# Designing a Helical Minibinder Against a HEAT Repeat Protein

The target is a HEAT repeat domain-containing protein from Actinomycetes, and the sequence shown may be only one domain of it. HEAT repeats are built from pairs of packed helices, stacked side by side.

Target sequence: MTSVSMQDVRRVLEPEEPDYAAMSELGTESLPHLRTLLQGDDQMLASKSAYAASLLEGDQGQDVILSAARSDDPVLRVAAASAAANLPGSSATDVLLGLAADEDAGVRKVALSSIPPDVPKELVSRLQDAAAEAEDGTQRQ

The binder is a minibinder of 84 residues, made largely of helices joined by short loops.

Starting design: DDDDDEEEEDEIIAAIIKARNIMLLDKLPEDPKSKLSKKMIRKLMRMFIPKKPMLKLLKKARKKDYPEEIKKMIDEAIKYWEEN

Co-folded model of the target and the binder:
């Protein structure tokens, strides 16, 4: 039968530049393994797992992306920002809006650069204002 | 289905925007309050958006009849992605 193993997922993700087209072939059966890798000790593999989850059909990987967005590790939050751009409409907006107000300036900048081009102009402006306000507040501390 | 040209054009336009946004992100000054270095951010972006597929789309874009300003931007993006 065509079950997906952790080894199958690792084979796709361990290369320095993963073949993300192969993630589509593995499909949603990869999700339990992506969740495991996200929680693992390998920061780069966890980051790739969050991004890979966004390439699964529709919003099937959204829980993995949300978990990465709430991580204490800003590297994983950057991965969430990059992954969120691939989520359907309102899901992408919700994640990116939160990350645009992130405490880390690097996370905020990646979130802003990840905004899909067809996002309403008003929302883009609000995200940019939120990032600027957070940066100003940090300077006063 | 005869919509393949439109889907390819949309994919090329998205690639141009994404490649430019990442290139501009890399040009921003490093924020000393951030726990993320520019080198780390660049590494992450390359891990998520592999060089070969991006270059393929950018080179297709270069063959399109775009205004010279856009062609120049595409050339800058190709150079950036080949070097990084």
């Amino acid at each position: 039968m065509t079950s997906v193993s952790m080894q199958d997922v690792r084979r796709v993700l361990e290369p320095e530049e993963p073949d993300y087209a192969a993630m589509s072939e593995l499909g949603t059966e990869s999700l339990p393994h992506l969740r495991t890798l996200l929680q693992g000790d390998d920061q780069m593999l966890a980051s790739k797992s969050a991004y890979a989850a966004s390439l699964l059909e529709g919003d099937q990987g959204q829980d993995v992306i949300l978990s990465a967005a709430r991580s204490d590790d800003p590297v994983l939050r950057v991965a969430a920002a990059s992954a969120a751009a691939n989520l359907p409409g309102s899901s992408a907006t919700d994640v990116l809006l939160g990350l645009a107000a992130d405490e880390d300036a690097g996370v905020r900048k990646v979130a802003l650069s990840s905004i899909p081009p067809d996002v309403p102009k008003e929302l883009v402006s609000r995200l940019q204002d939120a990032a600027a306000e957070a940066e100003d507040g940090t300077q006063r501390q | 289905d005869d919509d393949d040209d439109e889907e390819e054009e949309d994919e090329i336009i998205a690639a141009i925007i994404k490649a430019r946004n990442i290139m501009l992100l890399d040009k921003l000054p490093e924020d000393p309050k951030s726990k993320l270095s520019k080198k780390m951010i660049r590494k992450l972006m390359r891990m998520f958006i592999p060089k070969k597929p991006m270059l393929k789309l950018l080179k297709k874009a270069r063959k399109k009849d775009y205004p010279e300003e856009i062609k120049k931007m595409i050339d800058e993006a190709i150079k950036y992605w080949e070097e990084n």

Both chains are numbered sequentially as shown. Every structure here is a model, and whether each change helps or hurts binding is likewise a computed prediction that no experiment has checked.

The starting design lies across several target helices and the loops between them. At its center, binder residues Leu36, Met40, Leu44, Met47 and Phe48 form a greasy strip against the target's Met44, Pro74, Val75, Val78 and Ala79. At one end, helix 1 of the binder places Asn21 and Leu25 near the target's Lys109, Val110 and Ser113. In the loop that follows, Ser34 and Lys35 meet the target's Asp104. At the other end, Pro50 and Lys51 sit by the target's Glu17 and Tyr20. Each variant below is compared with the best design so far, called the reference, which at first is the starting design.

## The loop beside Asp104

The first variant is Lys35Ser. In the reference, the long side chain of Lys35 rests on the target's Pro74, while its backbone hydrogen-bonds to the target's Asp104. If Lys35Ser is engineered into this binder, the target is predicted to find it an unchanged partner. The backbone bond survives, and the serine side chain adds a hydrogen bond of its own to Asp104. That new polar contact probably offsets the lost packing on Pro74. The reference stays as it is.

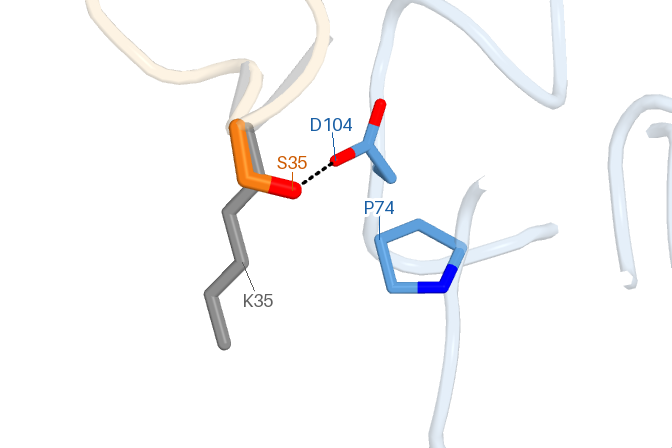
Close-up of Lys35Ser with target residues Pro74 and Asp104; the old side chain is gray, the new one orange and the target blue. Each close-up shows one of several predicted models, with close polar atoms joined by dashes; the discussion ignores those that don't recur across predictions.

Next door, the variant is Ser34Ala. The Ser34 side chain hydrogen-bonds both to the target's Asp104 and to the backbone of its Gly106. In simulations of the complex with the target, the Ser34Ala variant is predicted to bind less favorably than the reference, which is kept. Ala34 only grazes the target's Asp104 and Ala105. Nearby, binder residue Leu36 gains packing on Val78 and a backbone hydrogen bond to Asp104 but leaves Gly106, which Ile41 now packs against. The likely reason for the loss is that alanine has no polar group with which to replace the serine's hydrogen bonds.

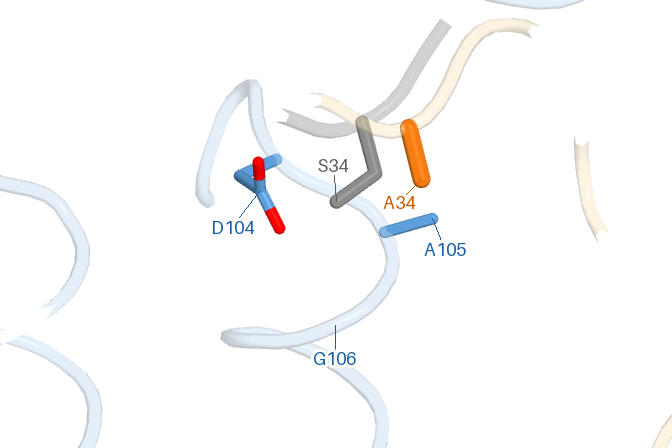
Close-up of Ser34Ala with target residues Asp104, Ala105 and Gly106.

## Helix 1 and helix 4

Asn21 sits on helix 1, where its side chain hydrogen-bonds to the backbone of the target's Ser113. The variant is Asn21Tyr. It seems that Asn21Tyr, when placed in the reference, is inconsequential for predicted binding, so the reference does not change. The modelled binder shifts its position on the target. Tyr21 packs on the target's Lys109 and Ser113, binder Asp31 forms a salt bridge with Lys109, and binder Lys33 forms one with Glu135 and a backbone-to-backbone hydrogen bond with Ala105. In exchange, Leu25 loses its packing on Lys109 and Asp31 its packing on Ala105. The large aromatic ring may repay the lost hydrogen bond with surface contact, though the shift blurs the comparison.

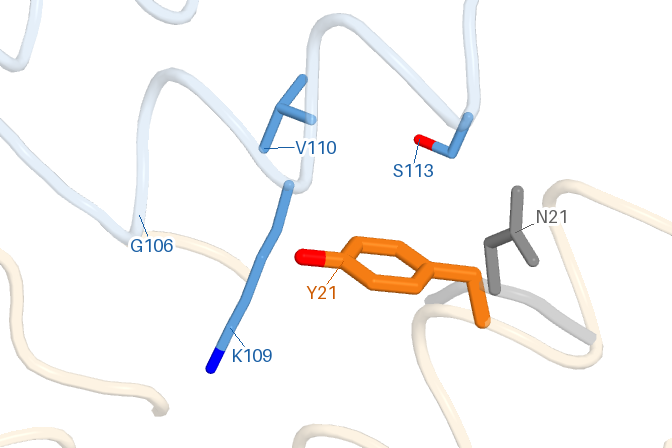
Close-up of Asn21Tyr, with the old binder laid onto the new pose, and target residues Gly106, Lys109, Val110 and Ser113.

The next variant is Trp81Phe, on helix 4 of the binder. Trp81 has no steady contact with the target. If Trp81Phe is made, predicted binding to the target is likely to be better, and this variant becomes the reference. Phe81 does not touch the target either. The one recorded gain is a salt bridge between binder Asp31 and the target's Lys109, far along the chain from the substitution. Any benefit must be indirect, and the contacts do not show how it arises.

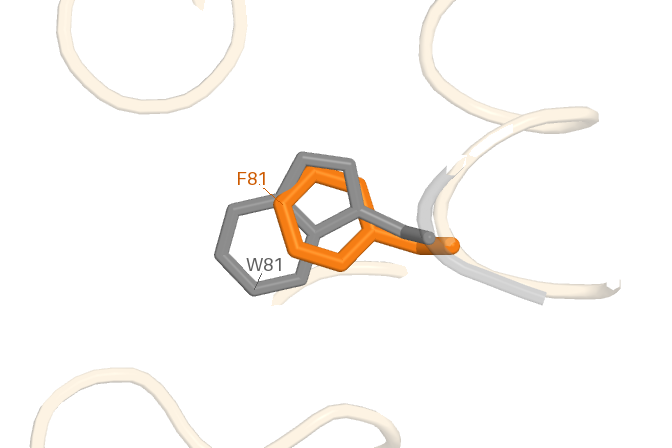
Close-up of Trp81Phe, with no target residue close enough to be drawn.

Position 21 returns with Asn21Ile. In the new reference, Asn21 both packs on the target's Ser113 and hydrogen-bonds to its backbone. If Asn21Ile is engineered into this binder, the target is predicted to find it a looser partner, and the reference is retained. Ile21 still packs on Ser113, but the hydrogen bond is gone. Leu25 also loses its contacts with the target's Val110 and Ser113, and Leu28 its contact with Lys109. A plausible reason is that a purely nonpolar side chain cannot satisfy the polar backbone that asparagine was bonded to.

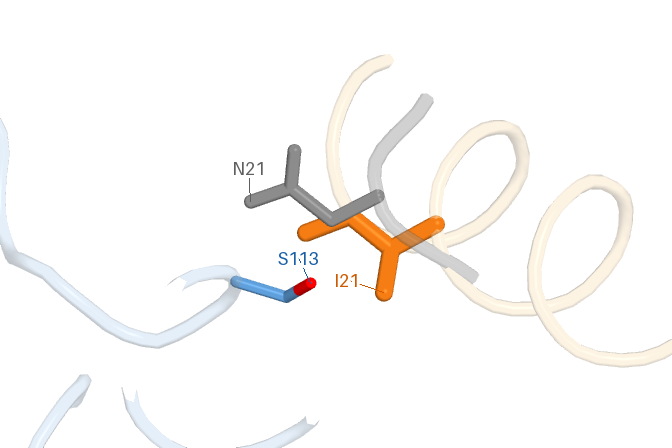
Close-up of Asn21Ile with target residue Ser113.

One turn further along helix 1, the variant is Leu25Ala. Leu25 packs on the target's Lys109, Val110 and Ser113. In simulations of the complex with the target, the Leu25Ala variant is predicted to bind far less favorably than the reference, which remains in place. Ala25 makes only slight contact with Lys109, and the salt bridge between binder Asp31 and Lys109 disappears as well. Alanine is probably too small to fill the space that leucine occupied.

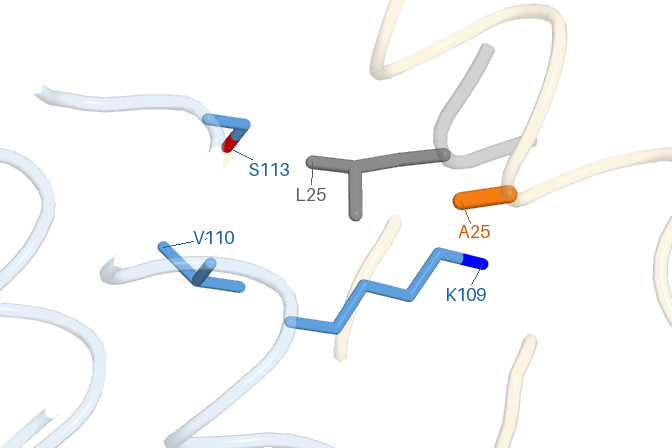
Close-up of Leu25Ala with target residues Lys109, Val110 and Ser113.

## The Lys109 loop and helix 2

Leu28Tyr/Ile41Tyr changes two places at once. Leu28, in the loop after helix 1, packs on the target's Lys109; Ile41, on helix 2, lies at the fringe of Gly106 and Val110. It seems that Leu28Tyr/Ile41Tyr, when placed in the reference, is unfavorable to predicted binding, and the pair is not carried forward. Tyr28 still packs on Lys109, and Tyr41 remains only lightly in touch with Val110. Elsewhere, binder Lys33 gains a backbone-to-backbone hydrogen bond with the target's Ala105, and Lys43 packs on Met44. These contacts do not account for the loss, and the two substitutions cannot be separated.

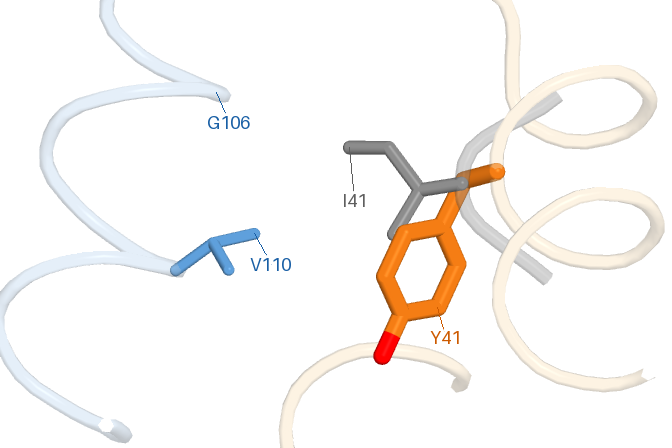
Close-up of Ile41Tyr, from the double variant, with target residues Gly106 and Val110.

Met23Val lies on helix 1, at a position with no steady target contact. If Met23Val is made, predicted binding to the target is likely to be better, and the variant becomes the reference. Val23 also stays clear of the target. The backbone of binder Pro29 gains a hydrogen bond to the target's Lys109, whereas Asp31 loses its salt bridge with that same lysine and Met40 its packing on Val75. With gains and losses this mixed, the contacts do not explain the improvement.

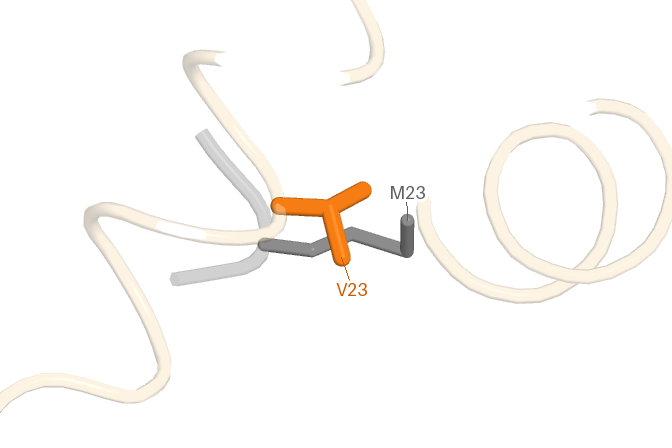
Close-up of Met23Val, with no target residue close enough to be drawn.

Lys18Arg/Ile49Lys pairs a position on helix 1 with one in the loop after helix 2. The Lys18 side chain hydrogen-bonds to the target's Tyr51 and Asn86, and Ile49 lightly touches Tyr51. If Lys18Arg/Ile49Lys is engineered into this binder, the target is predicted to find it a much looser partner, so the reference is unchanged. Arg18 lies near Ser82, Ala85, Asn86 and Ser113 without a firm contact, and Lys49 does no more at Tyr51 than isoleucine did. Met40 regains its packing on Val75, but the backbone hydrogen bonds from Pro29 to Lys109 and from Lys51 to Glu17 are lost. The missing Lys18 hydrogen bonds may contribute, since keeping the positive charge did not preserve them, but the pair leaves the blame undivided.

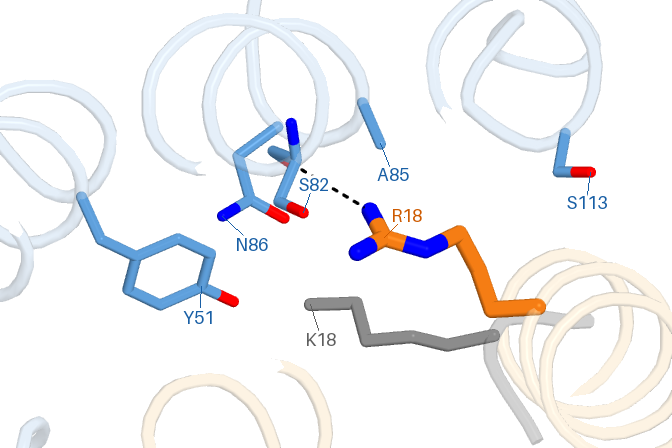
Close-up of Lys18Arg, from the double variant, with target residues Tyr51, Ser82, Ala85, Asn86 and Ser113.

Ile41Val/Lys43Ser trims two side chains on helix 2. Ile41 makes light contact with the target's Gly106 and Val110, and Lys43 with its Met44. In simulations of the complex with the target, the Ile41Val/Lys43Ser variant is predicted to bind far less favorably than the reference, which is kept. Neither new residue holds a steady contact, and Pro29 loses its backbone hydrogen bond to Lys109. Shorter side chains reach less of the target, but such light contacts seem a thin explanation for so large a drop.

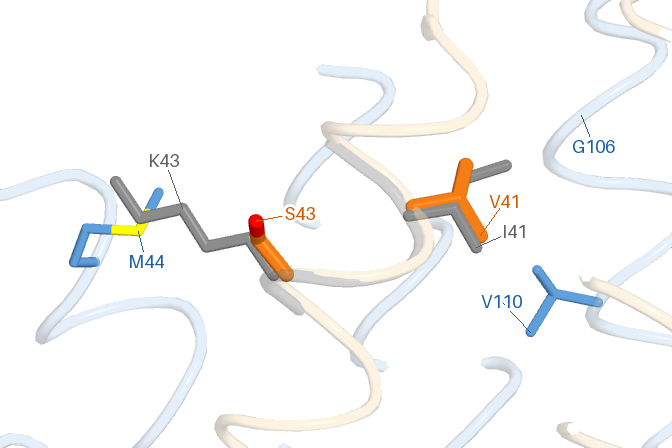
Close-up of Ile41Val/Lys43Ser with target residues Met44, Gly106 and Val110.

## From helix 1 to the Tyr20 corner

Ala14Ser is on helix 1, where Ala14 has no steady target contact. It seems that Ala14Ser, when placed in the reference, is inconsequential for predicted binding, and the reference stands. Ser14 does not reach the target either, which fits a small change made away from the contact surface.

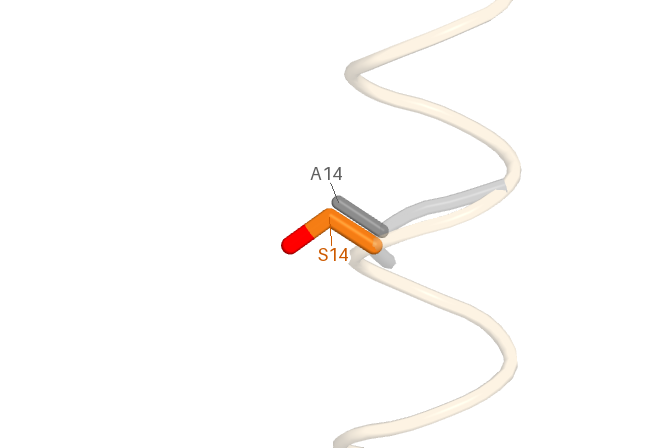
Close-up of Ala14Ser, with no target residue close enough to be drawn.

Met47Lys falls near the end of helix 2. Met47 packs on the target's Met44 and Lys48, and its backbone hydrogen-bonds to Tyr20. If Met47Lys is made, predicted binding to the target is likely to be much poorer, and the reference is retained. Lys47 forms a salt bridge with the target's Glu16 and keeps both the backbone bond and the packing on Met44. It no longer packs on Lys48, however, and the backbone bond from binder Lys51 to Glu17 is lost, while Met45 gains packing on Ser82. A likely reason is that a positive charge is poorly suited to a site beside greasy Met44 and like-charged Lys48, and the salt bridge does not make up for it.

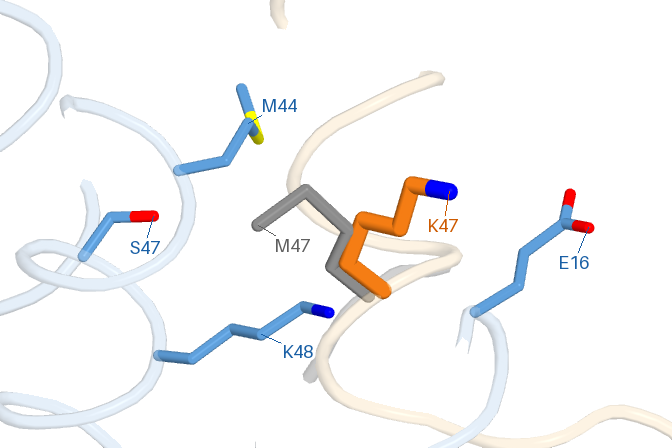
Close-up of Met47Lys with target residues Glu16, Met44, Ser47 and Lys48.

Leu24Glu/Ile49His joins a helix 1 position that has no steady target contact with the loop position beside the target's Tyr51, which Ile49 only lightly touches. If Leu24Glu/Ile49His is engineered into this binder, the target is predicted to find it a tighter partner, and the pair becomes the reference. Glu24 remains out of contact, while His49 now packs on Tyr51. Two aromatic rings meeting there may help, but the share owed to each substitution is unknown.

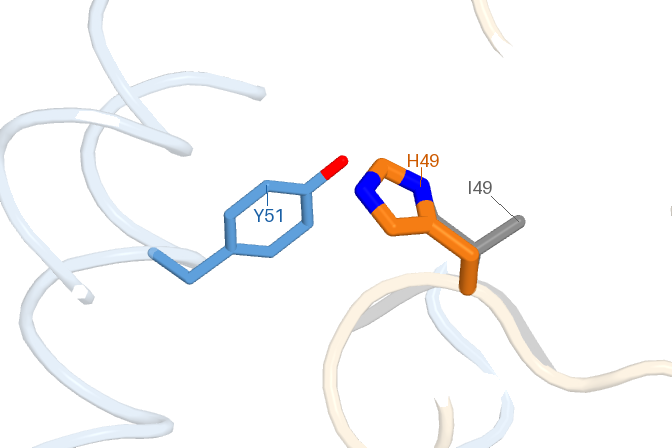
Close-up of Ile49His, from the double variant, with target residue Tyr51.

Pro50Ile is the neighboring loop position. Pro50 packs on the target's Glu17, Pro18 and Tyr20. In simulations of the complex with the target, the Pro50Ile variant is predicted to bind as favorably as the reference, which does not change. Ile50 keeps Glu17 and Tyr20 but leaves Pro18, and Lys51 loses its backbone hydrogen bond to Glu17. One nonpolar side chain appears to stand in adequately for another here.

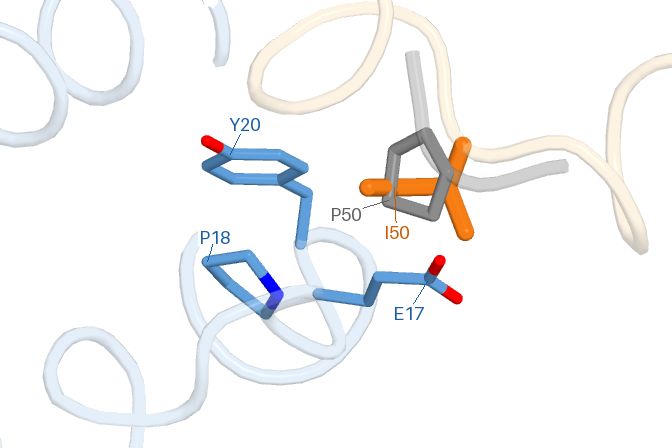
Close-up of Pro50Ile with target residues Glu17, Pro18 and Tyr20.

## Asp104, Ser113 and helix 2 again

Lys35Ser is now tried in the current reference, where Lys35 makes a backbone hydrogen bond to the target's Asp104 but no longer packs firmly on Pro74. It seems that Lys35Ser, when placed in this reference, is unfavorable to predicted binding, and lysine stays. Ser35 keeps the backbone bond and adds a side-chain bond to Asp104, and Ser34 gains one to the backbone of Gly106. The contacts look richer, so they do not explain the result, which also differs from the even outcome in the starting design.

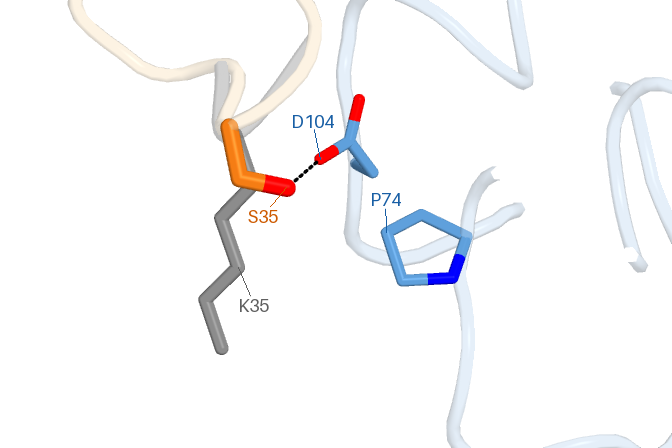
Close-up of Lys35Ser in the current reference, with target residues Pro74 and Asp104.

Asn21Thr again concerns the asparagine that packs on the target's Ser113 and hydrogen-bonds to its backbone. If Asn21Thr is made, predicted binding to the target is likely to be poorer, and asparagine is kept. Thr21 preserves both contacts, and Leu25 even gains packing on Ser113. Nothing in the contacts accounts for the loss.

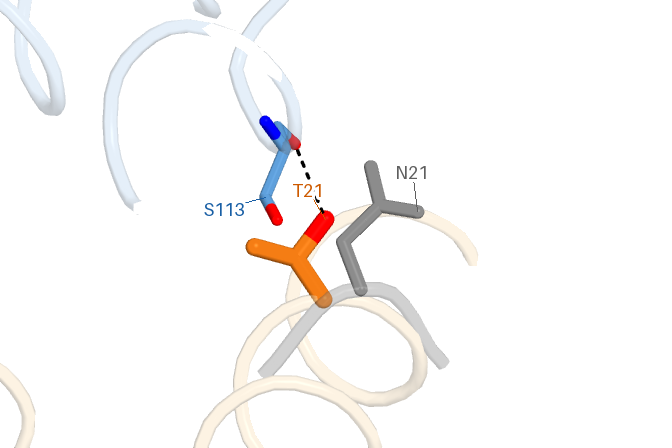
Close-up of Asn21Thr with target residue Ser113.

Arg46Lys is on helix 2, where Arg46 lies at the margin of the target's Glu17. If Arg46Lys is engineered into this binder, the target is predicted to find it an unchanged partner, and the reference stays the same. Lys46 touches Glu17 just as lightly. The positive charge is conserved, which fits the even result.

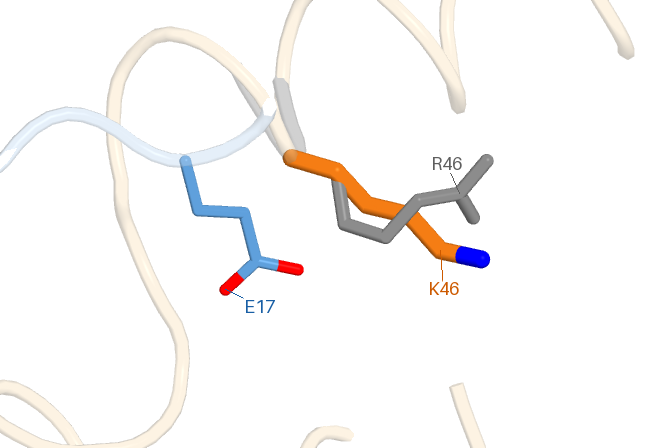
Close-up of Arg46Lys with target residue Glu17.

Leu36Arg/Ile41Pro alters the loop before helix 2 and the helix itself. Leu36 packs on the target's Pro74, Val75, Asp104 and Gly106, and Ile41 brushes Gly106 and Val110. In simulations of the complex with the target, the Leu36Arg/Ile41Pro variant is predicted to bind far less favorably than the reference, which is retained. The model gives no reliable placement for this variant, so its new contacts cannot be read. A charged side chain in a largely nonpolar site and a proline within a helix are both plausible causes, and the pair does not separate them.

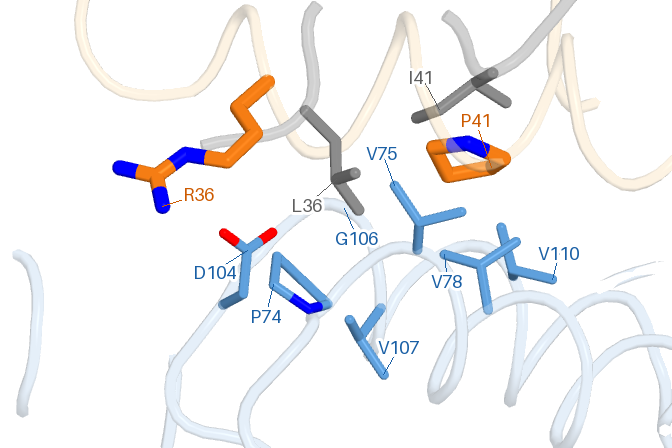
Close-up of Leu36Arg/Ile41Pro, laid onto the pose of the earlier design, with target residues Pro74, Val75, Val78, Asp104, Gly106, Val107 and Val110.

## The complete design

The best design overall is the reference that carries Trp81Phe, Met23Val and Leu24Glu/Ile49His. It is predicted to bind far better than the starting design, and its modelled interface is a confident one.

Final design: DDDDDEEEEDEIIAAIIKARNIVELDKLPEDPKSKLSKKMIRKLMRMFHPKKPMLKLLKKARKKDYPEEIKKMIDEAIKYFEEN

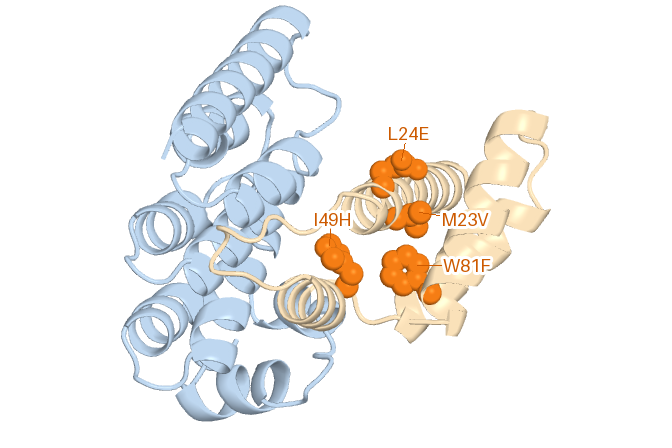
The whole final complex, with the target pale blue, the binder pale orange and the side chains that differ from the start shown as orange spheres.

## What this target wants from a binder

The predictions favor a nonpolar core with polar contacts around it. Leu25 should stay large and nonpolar against Lys109 and Val110, since cutting it to alanine is predicted to be very costly. Met47 should stay uncharged beside Met44 and Lys48, even though a lysine there can reach Glu16. Leu36 probably needs to remain nonpolar over Pro74 and Val75, although its only test came together with a proline at position 41. Leu44 and Phe48 extend this core but were never varied.

Around the core, position 34 favors a small side chain that can hydrogen-bond to Asp104. Position 21 favors asparagine facing Ser113: isoleucine and threonine are predicted to be worse, while tyrosine came out even, in the starting design and with a shifted pose. Lysine is the safer choice at position 35, where serine was even in one background and worse in another. Lys18, which bonds to Asn86 in the final model, is best left alone, though arginine was tried there only alongside a second change. At position 49, histidine against Tyr51 looks promising and lysine does not, but both were tested in pairs.

Positions 14, 46 and 50 tolerate the similar residues tried. Positions 23 and 81 show that substitutions away from the target can matter as well, for reasons the contacts leave open. Changes at position 41 are best avoided, since every pair that included one was predicted to be worse. One weakness remains to explore: binder Asp31 sits close to the target's Glu135, and two like charges so near each other are expected to repel.